# Mutating an antibody Fv against ribosome hibernation promoting factor

Target, ribosome hibernation promoting factor from Myxococcia: MQTEEVLLAAGGSMRISYTFRNMESSDAIKNHASDKIAKVQKYIRSPLHAEFTFSMERHLHRVDLTLTGDGHQYAGHGQSDDMYTTIDQVVDKIDRQVRDTKATETNRRRNSGESLRHPED

Starting Fv, numbered sequentially along each chain: VH: QVQLVQSGAEVKKPGASVKVSCKVSGYTLTKTNFHWVRQAPGKGLEWMGGFLHRYEMLIYAQKFQGRVTMTEDTSTDTAYMELSSLRSEDTAVYYCATQFRSSSSSSGSIFSGELDVWGQGTTVTVSS VL: QSALTQPASVSGSPGQSITISCTGTSSDVGRPPYVSWYQQHPGKAPKLMIYDVNKRPSGVSNRFSGSKSGNTASLTISGLQAEDEADYYCSSDNENNELVFGTGTKVTVL

Co-folded model of the target and the binder:
Amino acid sequence: MQTEEVLLAAGGSMRISYTFRNMESSDAIKNHASDKIAKVQKYIRSPLHAEFTFSMERHLHRVDLTLTGDGHQYAGHGQSDDMYTTIDQVVDKIDRQVRDTKATETNRRRNSGESLRHPED
Amino acid sequence: QVQLVQSGAEVKKPGASVKVSCKVSGYTLTKTNFHWVRQAPGKGLEWMGGFLHRYEMLIYAQKFQGRVTMTEDTSTDTAYMELSSLRSEDTAVYYCATQFRSSSSSSGSIFSGELDVWGQGTTVTVSS
Amino acid sequence: QSALTQPASVSGSPGQSITISCTGTSSDVGRPPYVSWYQQHPGKAPKLMIYDVNKRPSGVSNRFSGSKSGNTASLTISGLQAEDEADYYCSSDNENNELVFGTGTKVTVL
């Protein structure tokens, strides 16, 4: 089952899609996820779309997250024995990817005239 | 020490409803996963539904969907189960039980199935 | 919801070991790790004896042990005593997120 919401925060907007597989939906889980991912908006001025997929299979609480915006797509996944812990871990992975991307863009501006960089990974 | 104390026995007619209470003492209701299980005379245990408080997630067993309502009053640490449209086959002992101790594999999941503190049971008799 | 299959009764003499089986499907018992066992004396609420297949809560005798192979879980009671005479139920969750109990086994101490 999928639901959506829109967060309006300082610096931009974020659309968040929530999908629950093999589990009932939970407003508590949605609120925790939205509170955590909303902080990434401070690094990106443009609109963002975050897609969370939550699943429970026995003791494994899985999260898949895709964040799209500002010409980039970031992805992360994780699992643990607690949904809130898994959300925190996956959002931290996305946060690191966003920060690394912004650091690279800053270095390109400082090194004006540098040759094109070939992405290898 | 965590204890679950249930309301007293009930006698009902077919078509009526029954509401059983379960008061949690020695712990806060909202810090445990909570379940209702019944047992007809001479029969086995039957799960009716549960509430995963950590995620505010309520699941009713498919068999009871539409007839059962589980509610809570957090100000009194009391859980309730209401079963409507009673039939003679609903005659049973109704238990509340907690998933109070989490296993190392899943602390917030109904799926663990470990019910470690039980109420004393409430006998509901449905007769014409 | 389908009950897990247990033998209706098992008996043994004092001091012997007995084993109670609990058979489900790959969708419940066959999926780790959630199998629990409950003991119920007449007129009493069930008591948790084993959780997570083979773990004992504090206060439960080490004469009670659990195991699982494929779609079948087992409860073993060693050193059988008169107080072990009771009904025993297994439980697991299923693919629909419902808790499912076994059909129950009456243990008789001869």

Every structure and outcome here is a model's prediction rather than an experimental measurement.

## The heavy-chain loops and CDR-L1

Is the mutant with heavy-chain Thr30Ser and Ile110Leu worth pursuing for binding?

Prediction: Yes, it is expected to bind better than the starting design and becomes the baseline for further mutations. Neither position, in CDR-H1 and CDR-H3 respectively, holds a steady target contact before or after, and light-chain Pro33 loses its packing against target His59. These contacts do not explain the gain.

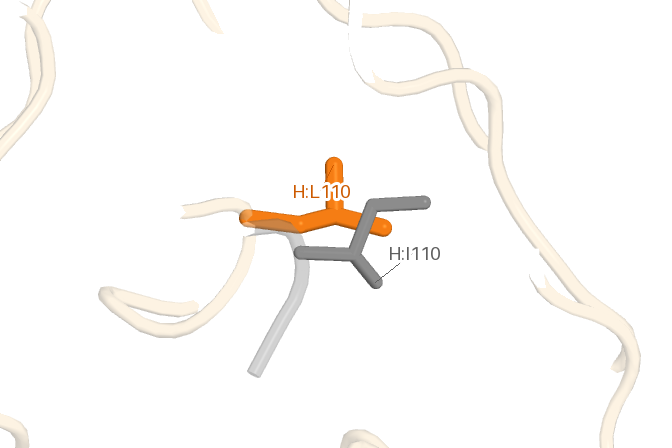
Heavy-chain Ile110Leu has its old side chain in gray and its new one in orange, with no target residue (blue in close-ups) near enough to draw. These views use one predicted model apiece and draw its polar contacts as dashes; only those that persist from model to model count as bonds in the text.

Would heavy-chain Met57Phe and Ser107Asn make the binder better?

Prediction: Probably not; it looks far worse than the baseline. In CDR-H2, Met57 rests against target Met23, Glu24 and Met56, while Ser107 in CDR-H3 grazes target Asp81 and Asp82. The mutant cannot be placed reliably. A rigid ring may fit poorly where flexible methionine sits, although either mutation could be responsible.

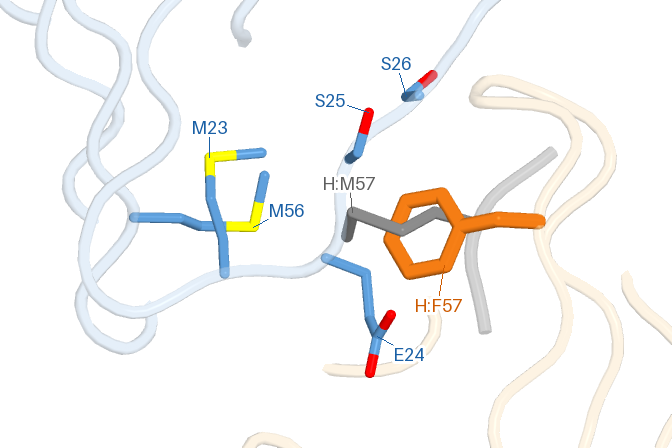
Heavy-chain Met57Phe is shown with target Met23, Glu24, Ser26 and Met56.

Is heavy-chain Tyr55Glu with light-chain Tyr34Thr expected to keep, gain or lose binding?

Prediction: It is likely to lose a great deal. Heavy-chain Tyr55 nestles among target Ile29, Met56, His61, Met83 and Tyr84, hydrogen-bonding to His61, Asp82 and the Met83 backbone. Light-chain Tyr34, in CDR-L1, leans on target His59. No dependable complex emerges, perhaps because glutamate brings a charge into largely nonpolar surroundings.

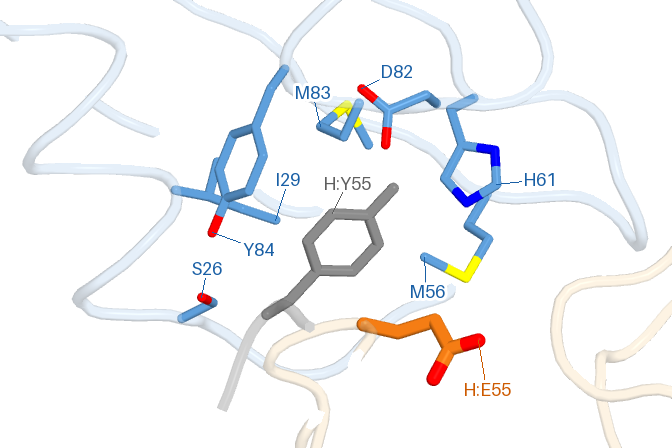
Heavy-chain Tyr55Glu is overlaid on the baseline pose among target Ile29, Met56, His61, Met83 and Tyr84.

Is heavy-chain Ile59Asp with light-chain Arg31Glu worth pursuing?

Prediction: No, modelled binding is far worse. Heavy-chain Ile59 skims target Glu24, and light-chain Arg31 lies against target Arg58 despite their like charges. Reversing that charge looks attractive, yet the mutant finds no convincing position. The new acids may be repelled by target Glu24 and Glu57.

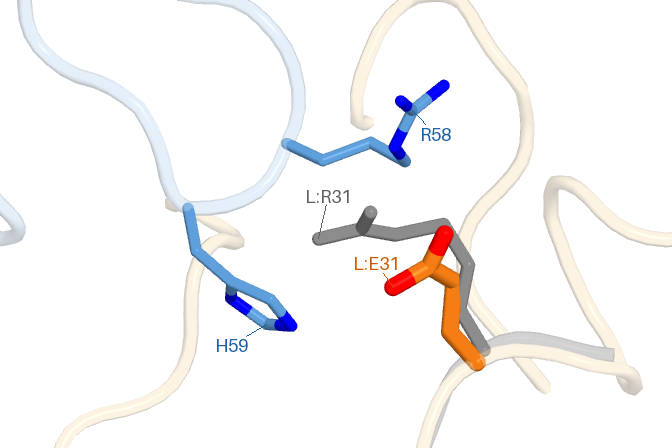
Light-chain Arg31Glu is overlaid on the baseline pose beside target Arg58 and His59.

## Around target Asp82, Arg58 and His59

Would heavy-chain Arg54Tyr with light-chain Asp93Tyr and Glu95Gly improve the binder?

Prediction: Probably not; it looks far worse. Heavy-chain Arg54 forms a salt bridge with target Asp82 and meets target Tyr84 through packing and a backbone hydrogen bond. The two CDR-L3 acids only brush the target, around Asn22, Arg58 and His59. The mutant's placement is uncertain. Tyrosine cannot keep the salt bridge, which may contribute.

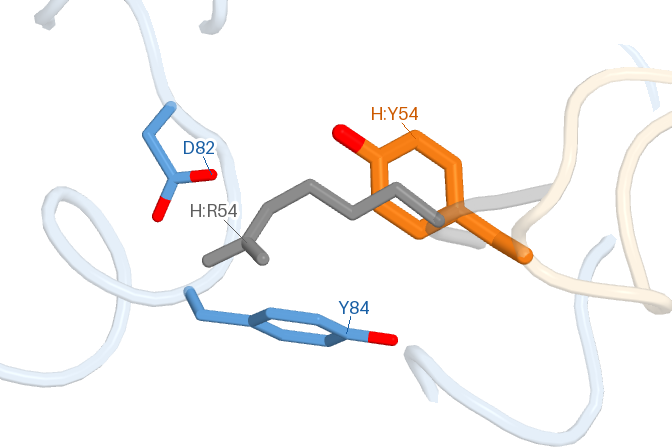
Heavy-chain Arg54Tyr is overlaid on the baseline pose beside target Asp82 and Tyr84.

Should we expect heavy-chain Arg54Gly with light-chain Asp93Arg to keep, gain or lose binding?

Prediction: A large loss is likely. Glycine removes the side chain that pairs with target Asp82, while the new light-chain arginine puts positive charge near target Arg58. Either could explain why no reliable complex is found.

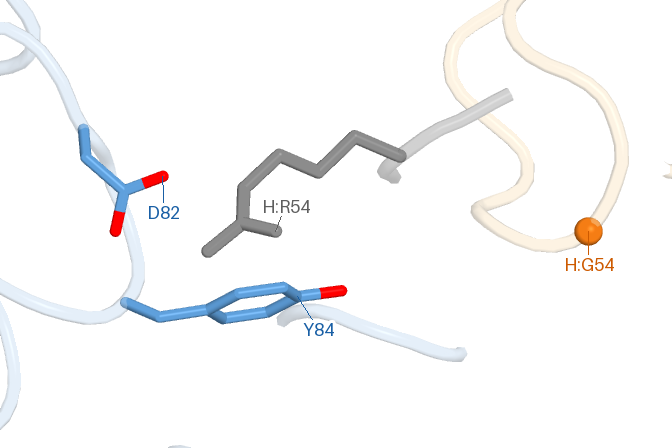
Heavy-chain Arg54Gly is overlaid on the baseline pose beside target Asp82 and Tyr84.

Is heavy-chain Ser107Lys with light-chain Pro33Asp worth pursuing for binding?

Prediction: Yes, computed binding improves, and both mutations join the baseline. Heavy-chain Ser107 grazes target Asp81 and Asp82, whereas lysine grazes only Asp81. Light-chain position 33 gives up its faint contact with target His59, which light-chain Arg31 now lies against. Heavy-chain Tyr55 loses its hydrogen bond to target His61, and heavy-chain Phe111 its packing against target Arg58. Lysine may suit the acidic patch, but neither mutation is tested alone.

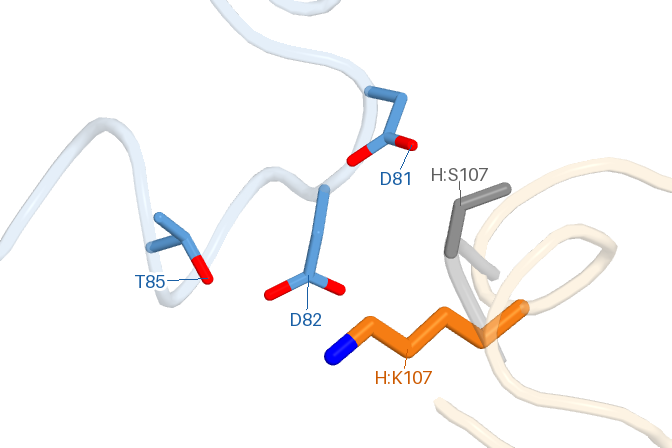
Heavy-chain Ser107Lys is shown with target Asp81, Asp82 and Thr85.

Would heavy-chain Tyr55Asp with light-chain Tyr34Leu make the binder better?

Prediction: Probably not; it looks far worse. The mutant has no trustworthy bound arrangement. Aspartate is probably too short and polar to replace a ring against target Ile29, Met56 and Met83, and it may repel target Asp82. Leucine also removes the aromatic partner of target His59.

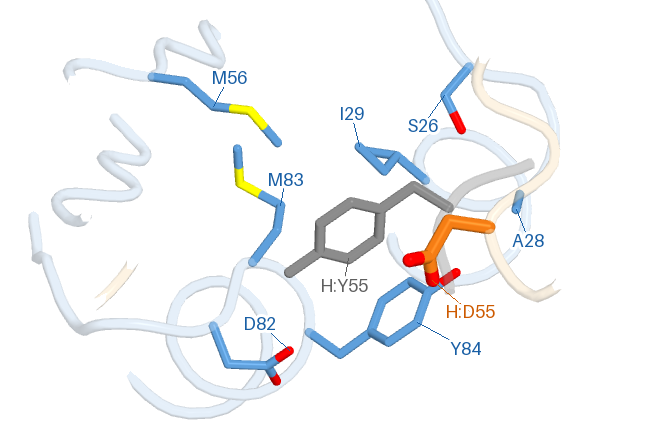
Heavy-chain Tyr55Asp is overlaid on the baseline pose among target Ile29, Met56, Asp82, Met83 and Tyr84.

Is heavy-chain Arg54Leu with light-chain Glu95Thr expected to keep, gain or lose binding?

Prediction: It is likely to lose heavily. In this baseline, light-chain Glu95 hydrogen-bonds through its backbone to target Asn22 and sits near the like-charged target Glu57. Threonine should ease that repulsion, yet the complex cannot be modelled with confidence. Suspicion falls on leucine, which cannot form the salt bridge to target Asp82.

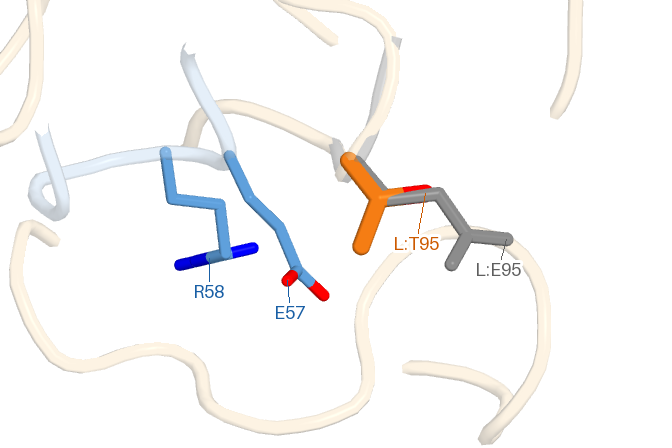
Light-chain Glu95Thr is overlaid on the baseline pose beside target Glu57 and Arg58.

Is heavy-chain Phe111Tyr with light-chain Tyr34Phe and Asp93Tyr worth pursuing?

Prediction: No, it is expected to bind far worse. In the baseline, light-chain Asp93 now holds target Arg58 by a salt bridge, packing and a backbone hydrogen bond. Heavy-chain Phe111 skims that arginine, and light-chain Tyr34 meets target His59. The mutant's contacts are unresolved. Swapping a small acid for a bulky ring seems the harshest change, though the added and removed hydroxyls could matter too.

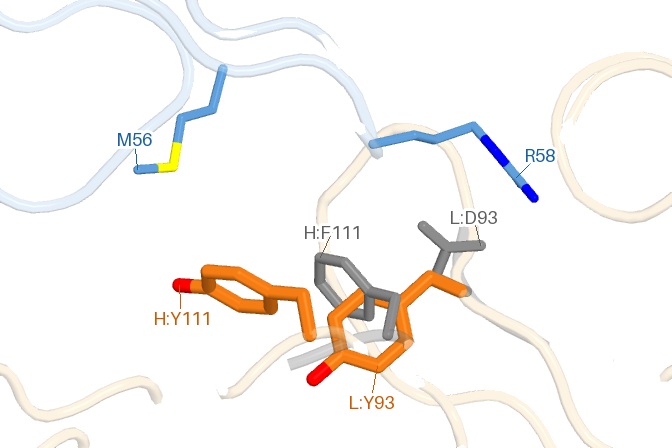
Heavy-chain Phe111Tyr and light-chain Asp93Tyr are overlaid on the baseline pose near target Met56 and Arg58.

## CDR-L1 beside target Arg58

Would heavy-chain Leu58Thr with light-chain Arg31Tyr and Leu99Ala improve the binder?

Prediction: Probably, yes, and all three enter the baseline. Light-chain Arg31 has a salt bridge to target Glu57 but lies close to the positive Arg58. Tyrosine rests against Arg58 without that repulsion and adds a backbone hydrogen bond, while light-chain Asp93 loses its salt bridge and hydrogen bond there. Heavy-chain position 58 still grazes target Glu24, and light-chain position 99 still lacks a steady contact. Charge relief may help, but the credit cannot be assigned.

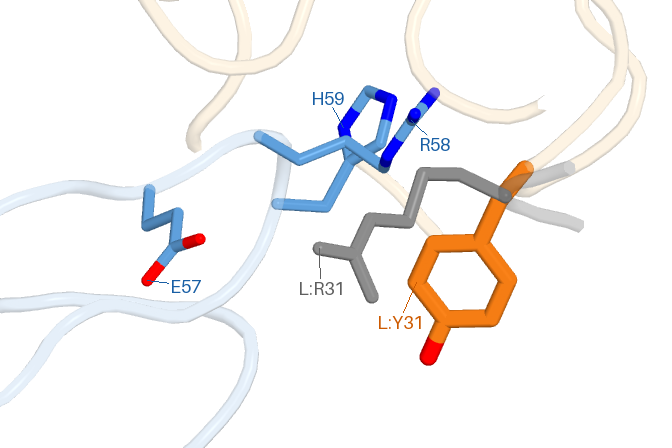
Light-chain Arg31Tyr is shown with target Glu57, Arg58 and His59.

Should heavy-chain Tyr55Val with light-chain Asp28Glu and Tyr31Ser keep, gain or lose binding?

Prediction: A large loss is expected. No clear binding mode emerges. Valine is nonpolar but lacks tyrosine's reach and the hydroxyl that bonds to target Asp82. On the light chain, serine removes the ring beside target Arg58, a residue that light-chain Asp28 only brushes.

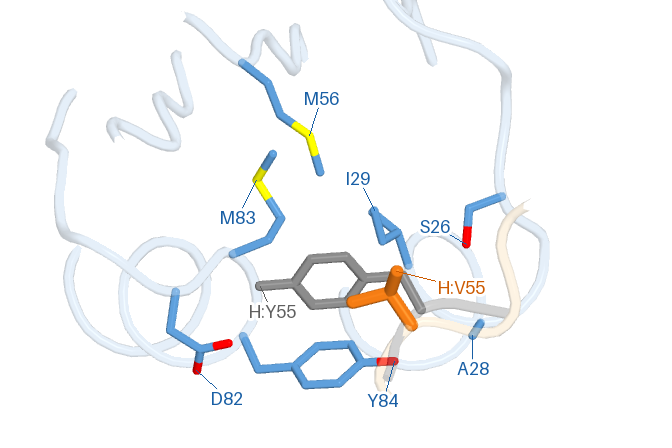
Heavy-chain Tyr55Val is overlaid on the baseline pose among target Ile29, Met56, Asp82, Met83 and Tyr84.

Is the mutant with light-chain Ser26Gly and Tyr31Arg worth pursuing?

Prediction: Not for binding, which is computed to be about the same, so the baseline stays. Glycine drops a faint contact with target Arg58, and the restored arginine lies against target His59 instead of Arg58. This suggests that tyrosine here is dispensable and may not explain the earlier gain alone.

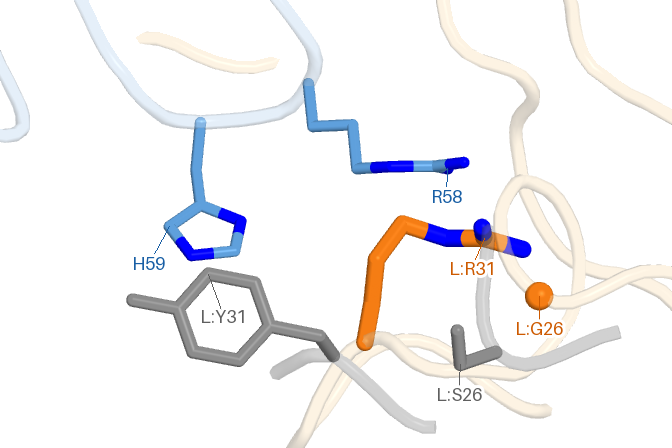
Light-chain Tyr31Arg and Ser26Gly are shown with target Arg58 and His59.

## CDR-H2 and the target's nonpolar patch

Would heavy-chain Tyr55Asn with light-chain Tyr31Asn make the binder better?

Prediction: Probably not; it looks far worse. Rings disappear from beside target Met83 and Arg58, and the mutant cannot be positioned reliably. Asparagine can form hydrogen bonds but probably cannot fill the space heavy-chain Tyr55 occupies.

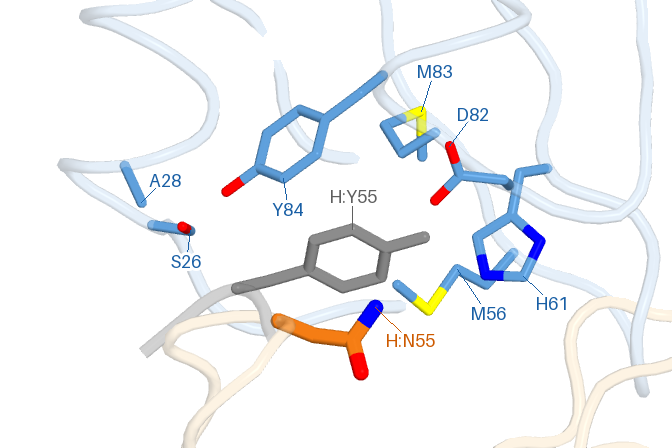
Heavy-chain Tyr55Asn is overlaid on the baseline pose among target Met56, His61, Asp82, Met83 and Tyr84.

Is the mutant with heavy-chain Tyr55Met and Ser105His expected to keep, gain or lose binding?

Prediction: It is likely to lose a great deal. Its bound arrangement is uncertain. Heavy-chain Ser105 only skims target Asp81, making Tyr55Met the likelier cause. Methionine offers nonpolar bulk, but no flat ring and no hydroxyl for target Asp82 and the Met83 backbone.

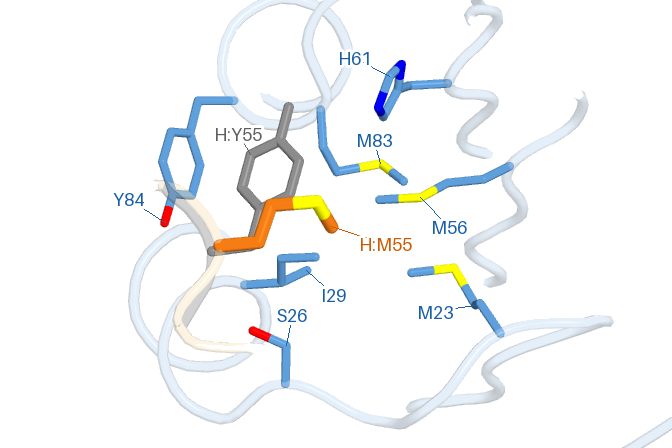
Heavy-chain Tyr55Met is overlaid on the baseline pose among target Ile29, Met56, His61, Met83 and Tyr84.

Are heavy-chain Glu56Trp and Met57Trp with light-chain Glu95His worth pursuing?

Prediction: No, modelled binding is far worse. Heavy-chain Glu56 rests on target Ala28, and heavy-chain Met57 fits among target Met23, Glu24, Ser26 and Met56. Light-chain Glu95, near target Glu57, shares a backbone-to-backbone hydrogen bond with target Arg58. No convincing complex forms, possibly because adjacent tryptophans crowd the interface.

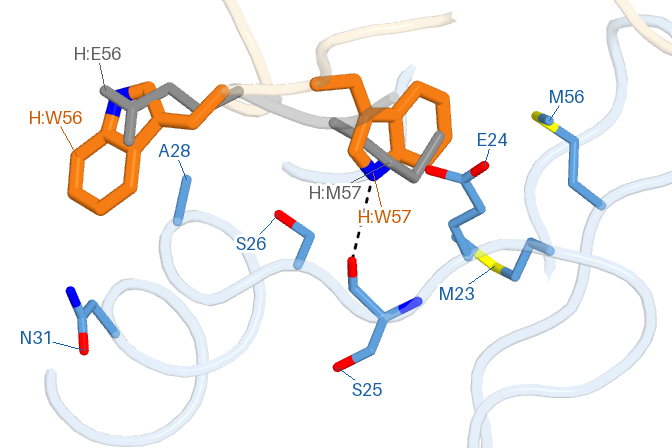
Heavy-chain Met57Trp and Glu56Trp are shown with target Met23, Glu24, Ser26, Ala28 and Met56.

## The whole interface

The best design carries heavy-chain Thr30Ser, Leu58Thr, Ser107Lys and Ile110Leu with light-chain Arg31Tyr, Pro33Asp and Leu99Ala. It is predicted to be far better than the start, with moderate confidence in its interface.

Its sequence: VH: QVQLVQSGAEVKKPGASVKVSCKVSGYTLSKTNFHWVRQAPGKGLEWMGGFLHRYEMTIYAQKFQGRVTMTEDTSTDTAYMELSSLRSEDTAVYYCATQFRSSSSSKGSLFSGELDVWGQGTTVTVSS VL: QSALTQPASVSGSPGQSITISCTGTSSDVGYPDYVSWYQQHPGKAPKLMIYDVNKRPSGVSNRFSGSKSGNTASLTISGLQAEDEADYYCSSDNENNEAVFGTGTKVTVL

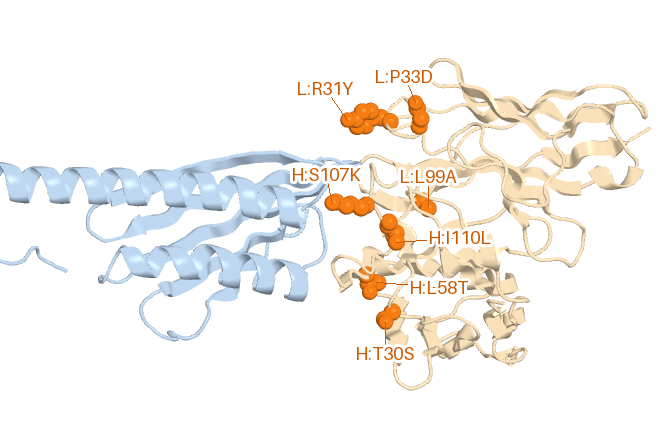
The final complex shows the target in pale blue and the binder in pale orange, with side chains that differ from the start as orange spheres.

The predictions favor preserving the core of heavy-chain CDR-H2. Tyr55 supplies a ring for the target's patch around Ile29, Met56 and Met83, plus a hydroxyl for target Asp82. Beside it, Arg54 supplies a positive charge for that same aspartate, and Met57 offers flexible nonpolar packing. In the final CDR-H3, Lys107 lies against target Asp82, while Gly108 and Ser109 hydrogen-bond to target His61 and His59 respectively.

On the light chain, they favor keeping aromatic Tyr34 and small, acidic Asp93, both of which end up against target His59. Light-chain position 31 accepts tyrosine or arginine, and light-chain Ser27, Glu95 and Asn97 hold target Arg58 through hydrogen bonds involving backbone atoms.

The predictions disfavor replacing heavy-chain Arg54 or Tyr55, putting bulky rings at heavy-chain position 57, or putting large side chains at light-chain position 93. Because every mutant combines mutations, these preferences are inferences, but every predicted gain leaves these residues intact and changes the positions around them.